Q: A methionine lies on a helix in the middle of this site, with a valine one turn before it and a glutamate one turn after. The protein is UPF0223 protein H1Z91_10450 from Bacillota, possibly just one domain of it, and the binder is a nanobody.

Target: MQEYQYPLDLDWTTDEMVIVMKMWEDLERANEKGINNEAFLKTYQQFKTVVKSIGEEKRLGREFEKASGYSLYRTVQQAKKNPNKNLRMNG

Starting nanobody: QLQLVESGGGLVQAGGSLRLSCTASGSADFMGWFRQGPGKEREFVAVISVSSGRTYYVDSVKGRFTISRDNAKNTLYLQMNSLKSEDTAVYYCAAIRAGDDRITWYWGKGTRVTVSS

A model of the two together, with the target as the first chain:
């Protein structure tokens, strides 16, 4: 049974909600089974079209990390260092 | 084209339970339930990721509704317990294909749930 839910904002449109859920799913994948860095960063770029402010991104990332143990910030930074490799983080 | 067929709606007394089903004709990345009450806009109820199985619920249904999926039958369920009159709505099954350059939404025709007091 899952112990947490995805952070979502009910003010988002349905398309925006899906984009953000994809970010959380790929963040989980990066910290669990692994994910291609280029694919992860592509999802992150789409996420930034919905969550445009750095402050909001940090708040959502902290909420997700509190719930899951996985850091959006650290995962993005690691993916950027090796974009041609697969990413697998320990949370 | 992805087709969605809902069933399981009906009339139920407050405090009762009902299970909705939705069979999909093909694959999706996410599936979920939305609802539209009388004179209201369609609102999010619950969603499940097809690949990970993780779920999310609107706060008003947490602890009362459970979304689940049978992968072999390509069927989505919504178990609704402790129903309230404010749960009265047409419930729509949704499937989402989230491709690289577009998100495509597929909707069922809806199934009506009426909760009497």
């Amino acid at each position: 049974m899952q112990e947490y839910q995805y952070p979502l904002d009910l003010d988002w449109t349905t398309d925006e909600m899906v984009i953000v859920m994809k970010m959380w799913e790929d963040l989980e994948r990066a910290n669990e089974k692994g994910i291609n860095n280029e694919a992860f960063l592509k999802t992150y770029q789409q996420f930034k079209t919905v969550v445009k402010s750095i402050g909001e991104e940090k708040r959502l990332g902290r909420e997700f990390e509190k719930a899951s143990g996985y850091s959006l910030y650290r995962t993005v930074q690691q993916a950027k260092k090796n974009p041609n490799k697969n990413l697998r983080m320990n949370g | 084209q992805l087709q969605l067929v809902e069933s399981g709606g009906g009339l139920v007394q407050a405090g009762g339970s009902l299970r909705l089903s939705c069979t999909a004709s093909g694959s999706a990345d996410f599936m979920g339930w939305f609802r539209q009450g009388p004179g209201k806009e369609r609102e999010f109820v619950a969603v499940i990721s097809v690949s990970s199985g993780r779920t999310y619920y609107v706060d008003s249904v947490k602890g009362r509704f459970t979304i689940s999926r049978d992968n072999a039958k390509n069927t989505l369920y919504l178990q609704m317990n402790s129903l309230k009159s404010e749960d009265t709505a047409v419930y729509y099954c949704a499937a989402i294909r989230a491709g690289d350059d577009r998100i495509t939404w597929y909707w069922g025709k809806g199934t009506r749930v009426t909760v009497s007091s």

How do the two meet?

A: Every structure and outcome here comes from computer prediction rather than measurement, so real binding may differ. Residues are numbered sequentially along each chain, not by an antibody scheme.

The methionine is target M21, covered by binder F30 and V47. Along the same helix, binder F30, I96, I103 and W105 gather around target V18, while binder S49 and S51 hydrogen-bond to target E25. Binder R54, Y56 and V58 lie along the target's N-terminal loop.

Q: What does I96→L do, early in the nanobody's CDR3 loop?

A: Predicted affinity decreases. I96 rests against target V18, and with leucine the nanobody has no reliable modelled placement. Leucine is the same size but branches farther from the backbone, so shape may matter, though there are no new contacts to check that against. The starting design remains the running best.

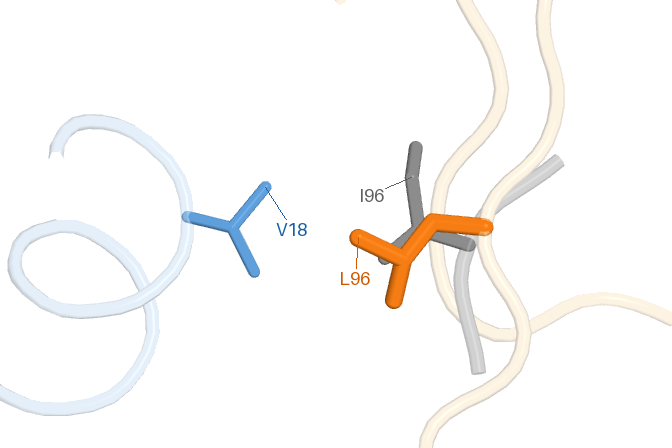
Binder I96→L is shown by target V18, with the old side chain gray, the new one orange and the target's residues blue. Throughout, dashed lines are the polar contacts of just the one model drawn; the text goes by what most predictions agree on, which may be fewer bonds.

Q: And W105→V, toward the other end of CDR3?

A: This also lowers predicted affinity and is dropped. The tryptophan covers target T14 and V18 and hydrogen-bonds to D15. Valine is much smaller and has no side-chain donor, which may cost this design an anchor, but the modelled complex is too uncertain to show it.

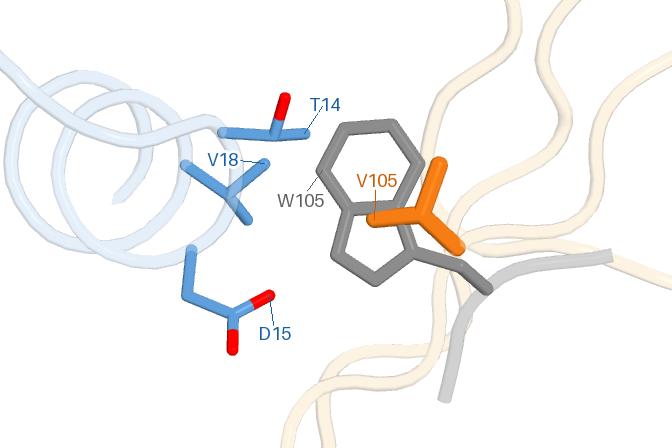
Binder W105→V appears with target T14, D15 and V18.

Q: What about Y56→T, at the edge of CDR2?

A: Predicted affinity increases, making this the running best. The tyrosine lies against target Q5 and L8. Threonine keeps the L8 contact and hydrogen-bonds to the backbone of target Y6. Elsewhere, binder F30 gains contact with target K22, binder F44 with target L8, and binder Y57 with target Q5. The shorter side chain plausibly lets the nanobody settle closer to the loop.

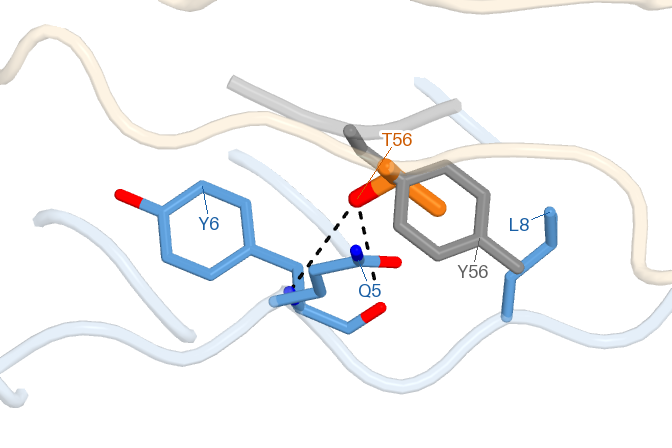
Binder Y56→T is drawn beside target Q5, Y6 and L8.

Q: With T56 in place, how does S49→R in CDR2 fare?

A: It decreases predicted affinity, so serine stays. S49 hydrogen-bonds to target E25, and arginine might seem a natural partner for that acid, yet the variant cannot be placed with confidence. Such a long side chain may simply lack room.

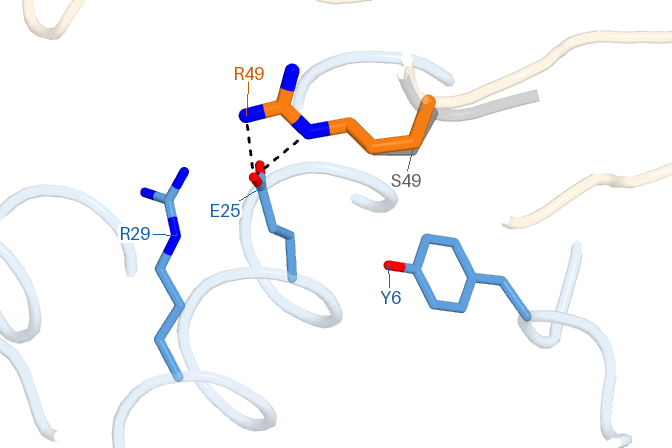
Binder S49→R is shown among target Y6, E25 and R29.

Q: What happens with S49→N?

A: Predicted affinity is about level, and the running best stands. Asparagine keeps the hydrogen bond to target E25 and adds one to Y6. However, binder F30 loses contact with target E25, and binder S51 and S52 lose their bonds to target R29 and Y6, respectively. The gain and the losses seem to cancel.

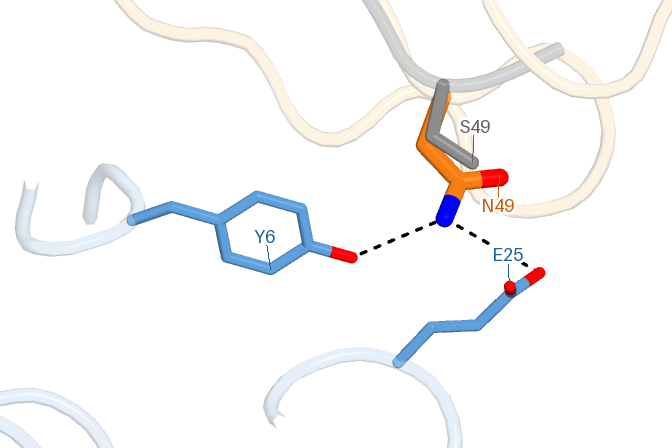
Binder S49→N appears beside target Y6 and E25.

Q: The next step changes CDR2 and CDR3 together. What comes of S52→N + W105→K?

A: Predicted affinity decreases, and neither change is kept. N52 retains serine's hydrogen bond to target Y6 and adds one to E28. K105 still touches target T14 and replaces the hydrogen bond to D15 with a salt bridge, but gives up V18. Binder F30 also loses target K22, and binder S51 its bond to target R29. The new polar links may not repay those losses, though neither change can be blamed alone.

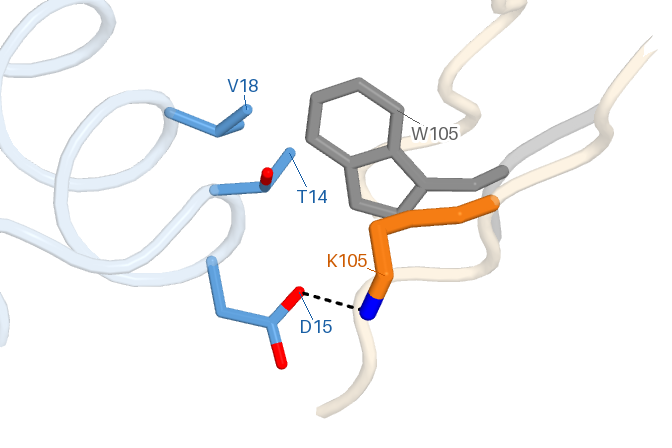
Binder W105→K is drawn with target T14, D15 and V18.

Q: How about S49→V?

A: That raises predicted affinity, and V49 joins T56 in the running best. Serine's hydrogen bond to target E25 gives way to packing against both Y6 and E25. The gain comes even though binder F30 loses target K22, and binder S51 and S52 lose their bonds to target R29 and Y6. A tyrosine ring and the carbon stem of a glutamate offer nonpolar surface, which valine appears to fit.

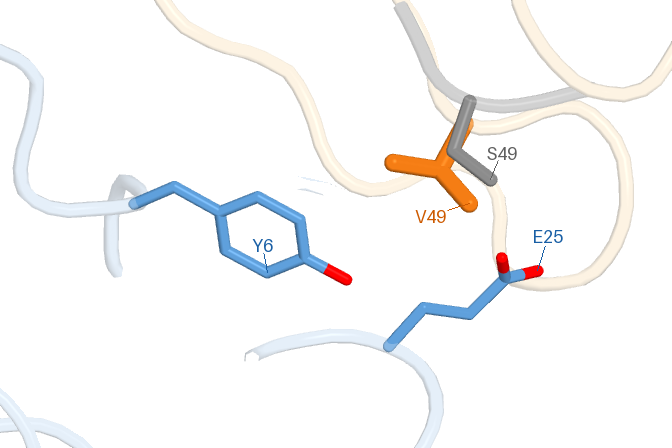
Binder S49→V is shown next to target Y6 and E25.

Q: What does T104→E + W105→V do in CDR3?

A: Predicted affinity increases, and both changes are carried forward. Position 104 has no lasting contact with the target before or after. V105 keeps target T14 but loses tryptophan's contacts with V18 and D15, and binder I103 loses target D15 too. In return, binder D101 forms a salt bridge with target K42, binder R54 leans on target E28, and binder K62 meets target Q5.

The nanobody may be sitting a little differently. Since W105→V alone is unfavorable in the starting design, the difference could come from E104, from T56 and V49, or from their combination.

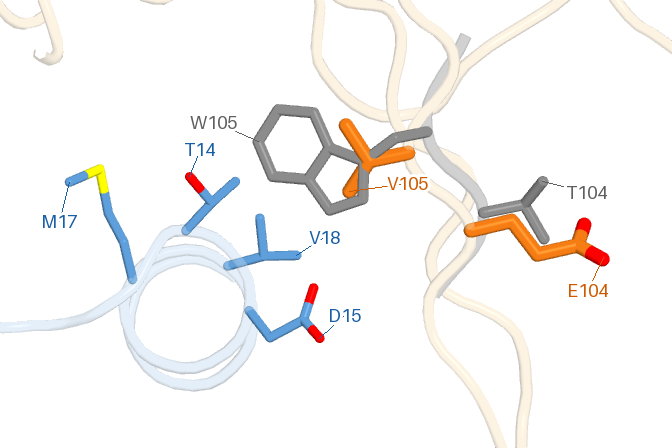
Binder T104→E + W105→V appears with target T14, D15, M17 and V18.

Q: And next door, I103→T?

A: A decrease in predicted affinity follows, so isoleucine stays. It spans target V18 and I19, whereas threonine reaches only V18. Binder K62 also loses target Q5. A smaller, more polar side chain probably covers this hydrophobic patch less well.

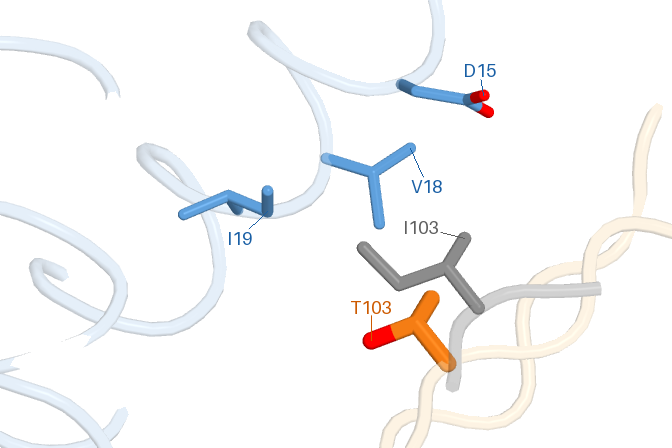
Binder I103→T is drawn near target D15, V18 and I19.

Q: Over in CDR1, what is the effect of F30→R?

A: Predicted affinity decreases sharply, and the change is discarded. F30 lies across target V18, M21 and E25, at the center of the site. With arginine, no dependable arrangement of the complex emerges. The likely problem is a charge placed over valine and methionine, even with an acid nearby.

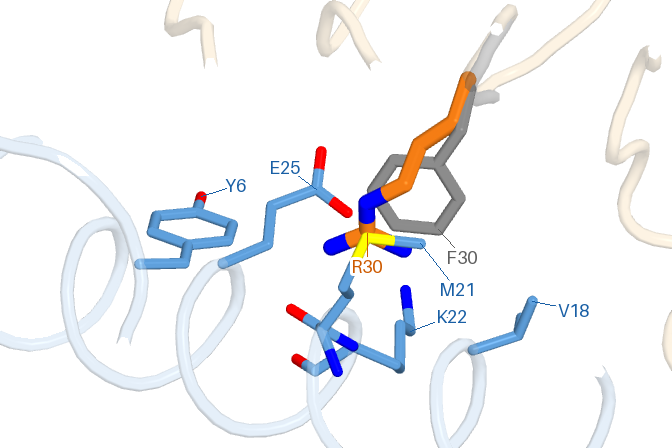
Binder F30→R is laid onto the earlier design's pose, with target Y6, V18, M21, K22 and E25.

Q: What about F30→W?

A: Here too the decrease in predicted affinity is large, so F30 stays. Tryptophan keeps all of phenylalanine's partners, adds target K22 and hydrogen-bonds to E25. But binder V49 and S51 both lose their contacts with target E25, and binder K62 loses target Q5. The larger ring seems to make its contacts at its neighbors' expense, which is why a change needs judging across the whole interface.

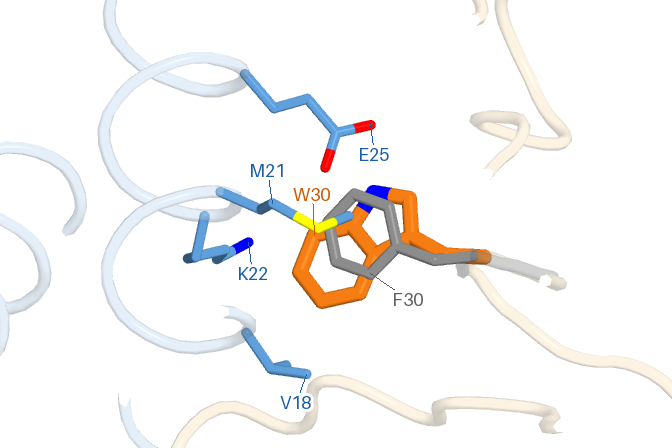
Binder F30→W is shown against target V18, M21, K22 and E25.

Q: What if T56→Y restores the starting residue?

A: Predicted affinity falls a long way, and T56 is retained. Tyrosine touches target Q5 and Y6 but lacks threonine's L8 contact and its bond to the Y6 backbone. Binder R54 leaves target Y6 and gains a salt bridge with target E32. This supports the idea that a close fit to the loop matters more than a large ring.

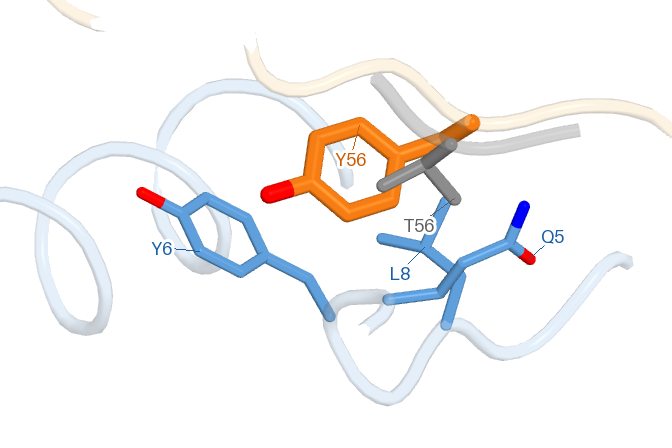
Binder T56→Y appears alongside target Q5, Y6 and L8.

Q: How does the pair R54→F + I96→L fare?

A: It greatly decreases predicted affinity, leaving the running best as it is. Binder R54 hydrogen-bonds to the backbone of target Q2, lies against Y4, Y6 and E28, and forms a salt bridge with E28. Binder I96 touches target V18. The variant has no trustworthy modelled position. Phenylalanine can supply neither of arginine's polar links, a plausible cause, but this step does not separate the two changes.

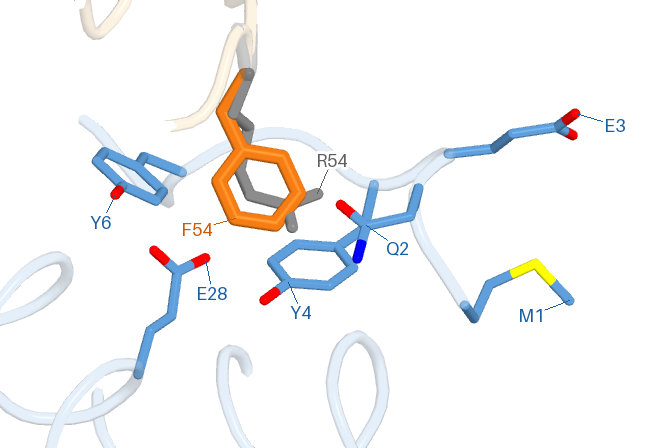
Binder R54→F is laid onto the earlier design's pose, near target residues including Q2, Y4, Y6 and E28.

Q: And the reversal V49→S?

A: Predicted affinity decreases steeply, so valine stays. Serine recovers its hydrogen bond to target E25 but gives up the packing on Y6 and E25. Water can also satisfy a surface glutamate, which may be why that bond seems worth less than the packing.

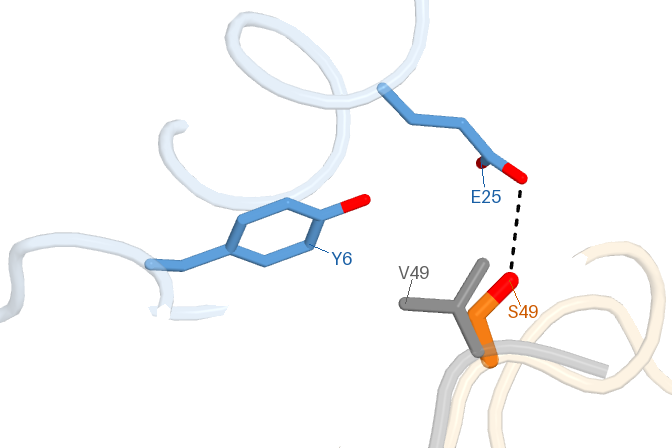
Binder V49→S is drawn with target Y6 and E25.

Q: What does V49→I do?

A: It lowers predicted affinity and is set aside. Isoleucine still touches target Y6 but loses valine's contact with E25. It is only one carbon larger, suggesting that this spot is particular about size as well as polarity.

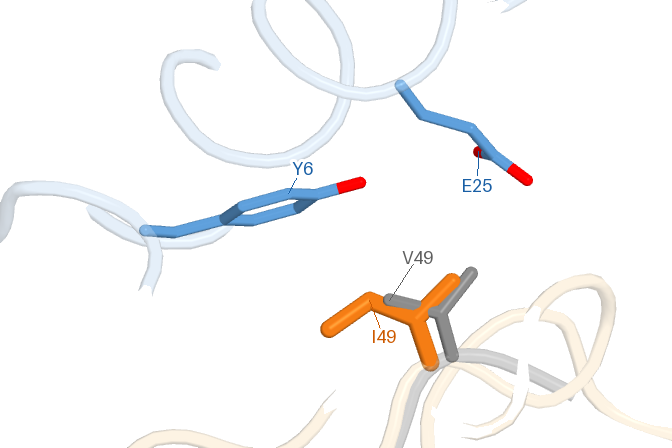
Binder V49→I is shown by target Y6 and E25.

Q: What happens with I96→L alone on the running best?

A: Predicted affinity increases, and L96 is kept. Leucine rests on target V18 just as isoleucine does. The differences lie elsewhere: binder F34 gains target M17 and binder I103 regains target D15, while the salt bridge from binder D101 to target K42 disappears. Leucine may help its neighbors seat against the helix. The same change is unfavorable in the starting design, so its effect depends on the rest of the nanobody, in a way its own contact does not explain.

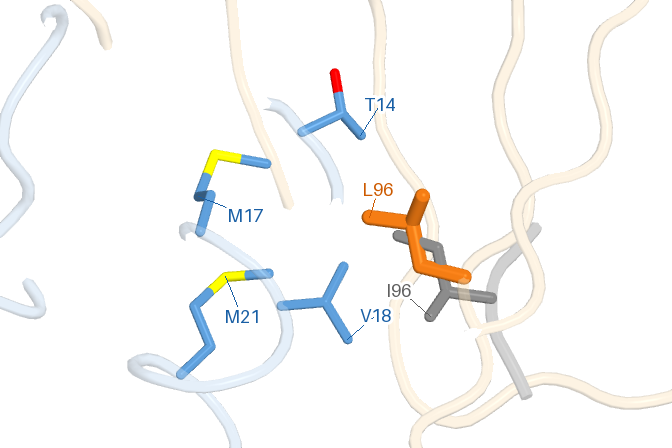
Binder I96→L appears with target T14, M17, V18 and M21.

Q: With L96 present, what comes of T56→Y?

A: The result is a large decrease in predicted affinity, and threonine stays. Tyrosine again touches target Q5 and Y6 while losing L8 and the backbone hydrogen bond. The preference for threonine holds in every background tried.

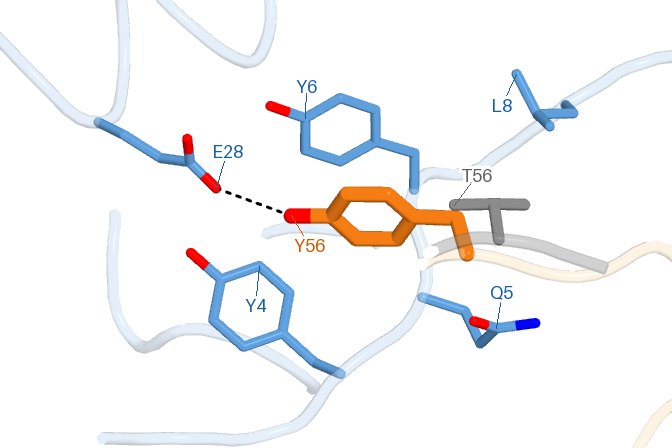
Binder T56→Y is drawn among target Y4, Q5, Y6, L8 and E28.

Q: Which design is best overall?

A: It carries S49→V + Y56→T + I96→L + T104→E + W105→V. Its predicted affinity is far above that of the start, and its interface is modelled with confidence.

Final nanobody: QLQLVESGGGLVQAGGSLRLSCTASGSADFMGWFRQGPGKEREFVAVIVVSSGRTTYVDSVKGRFTISRDNAKNTLYLQMNSLKSEDTAVYYCAALRAGDDRIEVYWGKGTRVTVSS

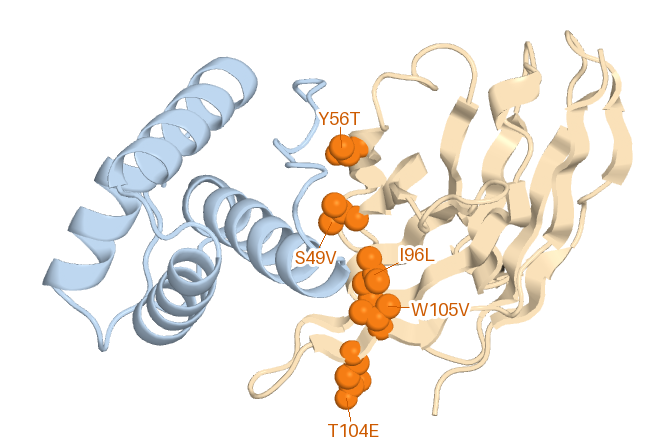
The whole final complex shows the target in pale blue and the binder in pale orange, with side chains that differ from the start as orange spheres.

Q: So what does this target want from a binder?

A: On the helix, the predictions favor hydrophobic cover for target M17, V18, I19 and M21. Binder F30 is central, supported by F34, F44, V47, L96 and I103. Between target Y6 and E25, they favor a compact nonpolar valine at binder position 49, with S51 supplying the hydrogen bond to the glutamate.

Along the target's loop, they favor threonine at binder position 56, which bonds to the backbone. Binder R54 links that loop to target E28, though it is never changed alone. Binder L96 and V105 are favored only in the later designs, V105 together with E104, so they may not transfer elsewhere.

The predictions argue against arginine or tryptophan at binder position 30, a polar or larger residue at 49, tyrosine at 56 and threonine at 103. Overall, they favor side chains that fit the available space and let their neighbors reach the target, and an added hydrogen bond or salt bridge is not enough by itself.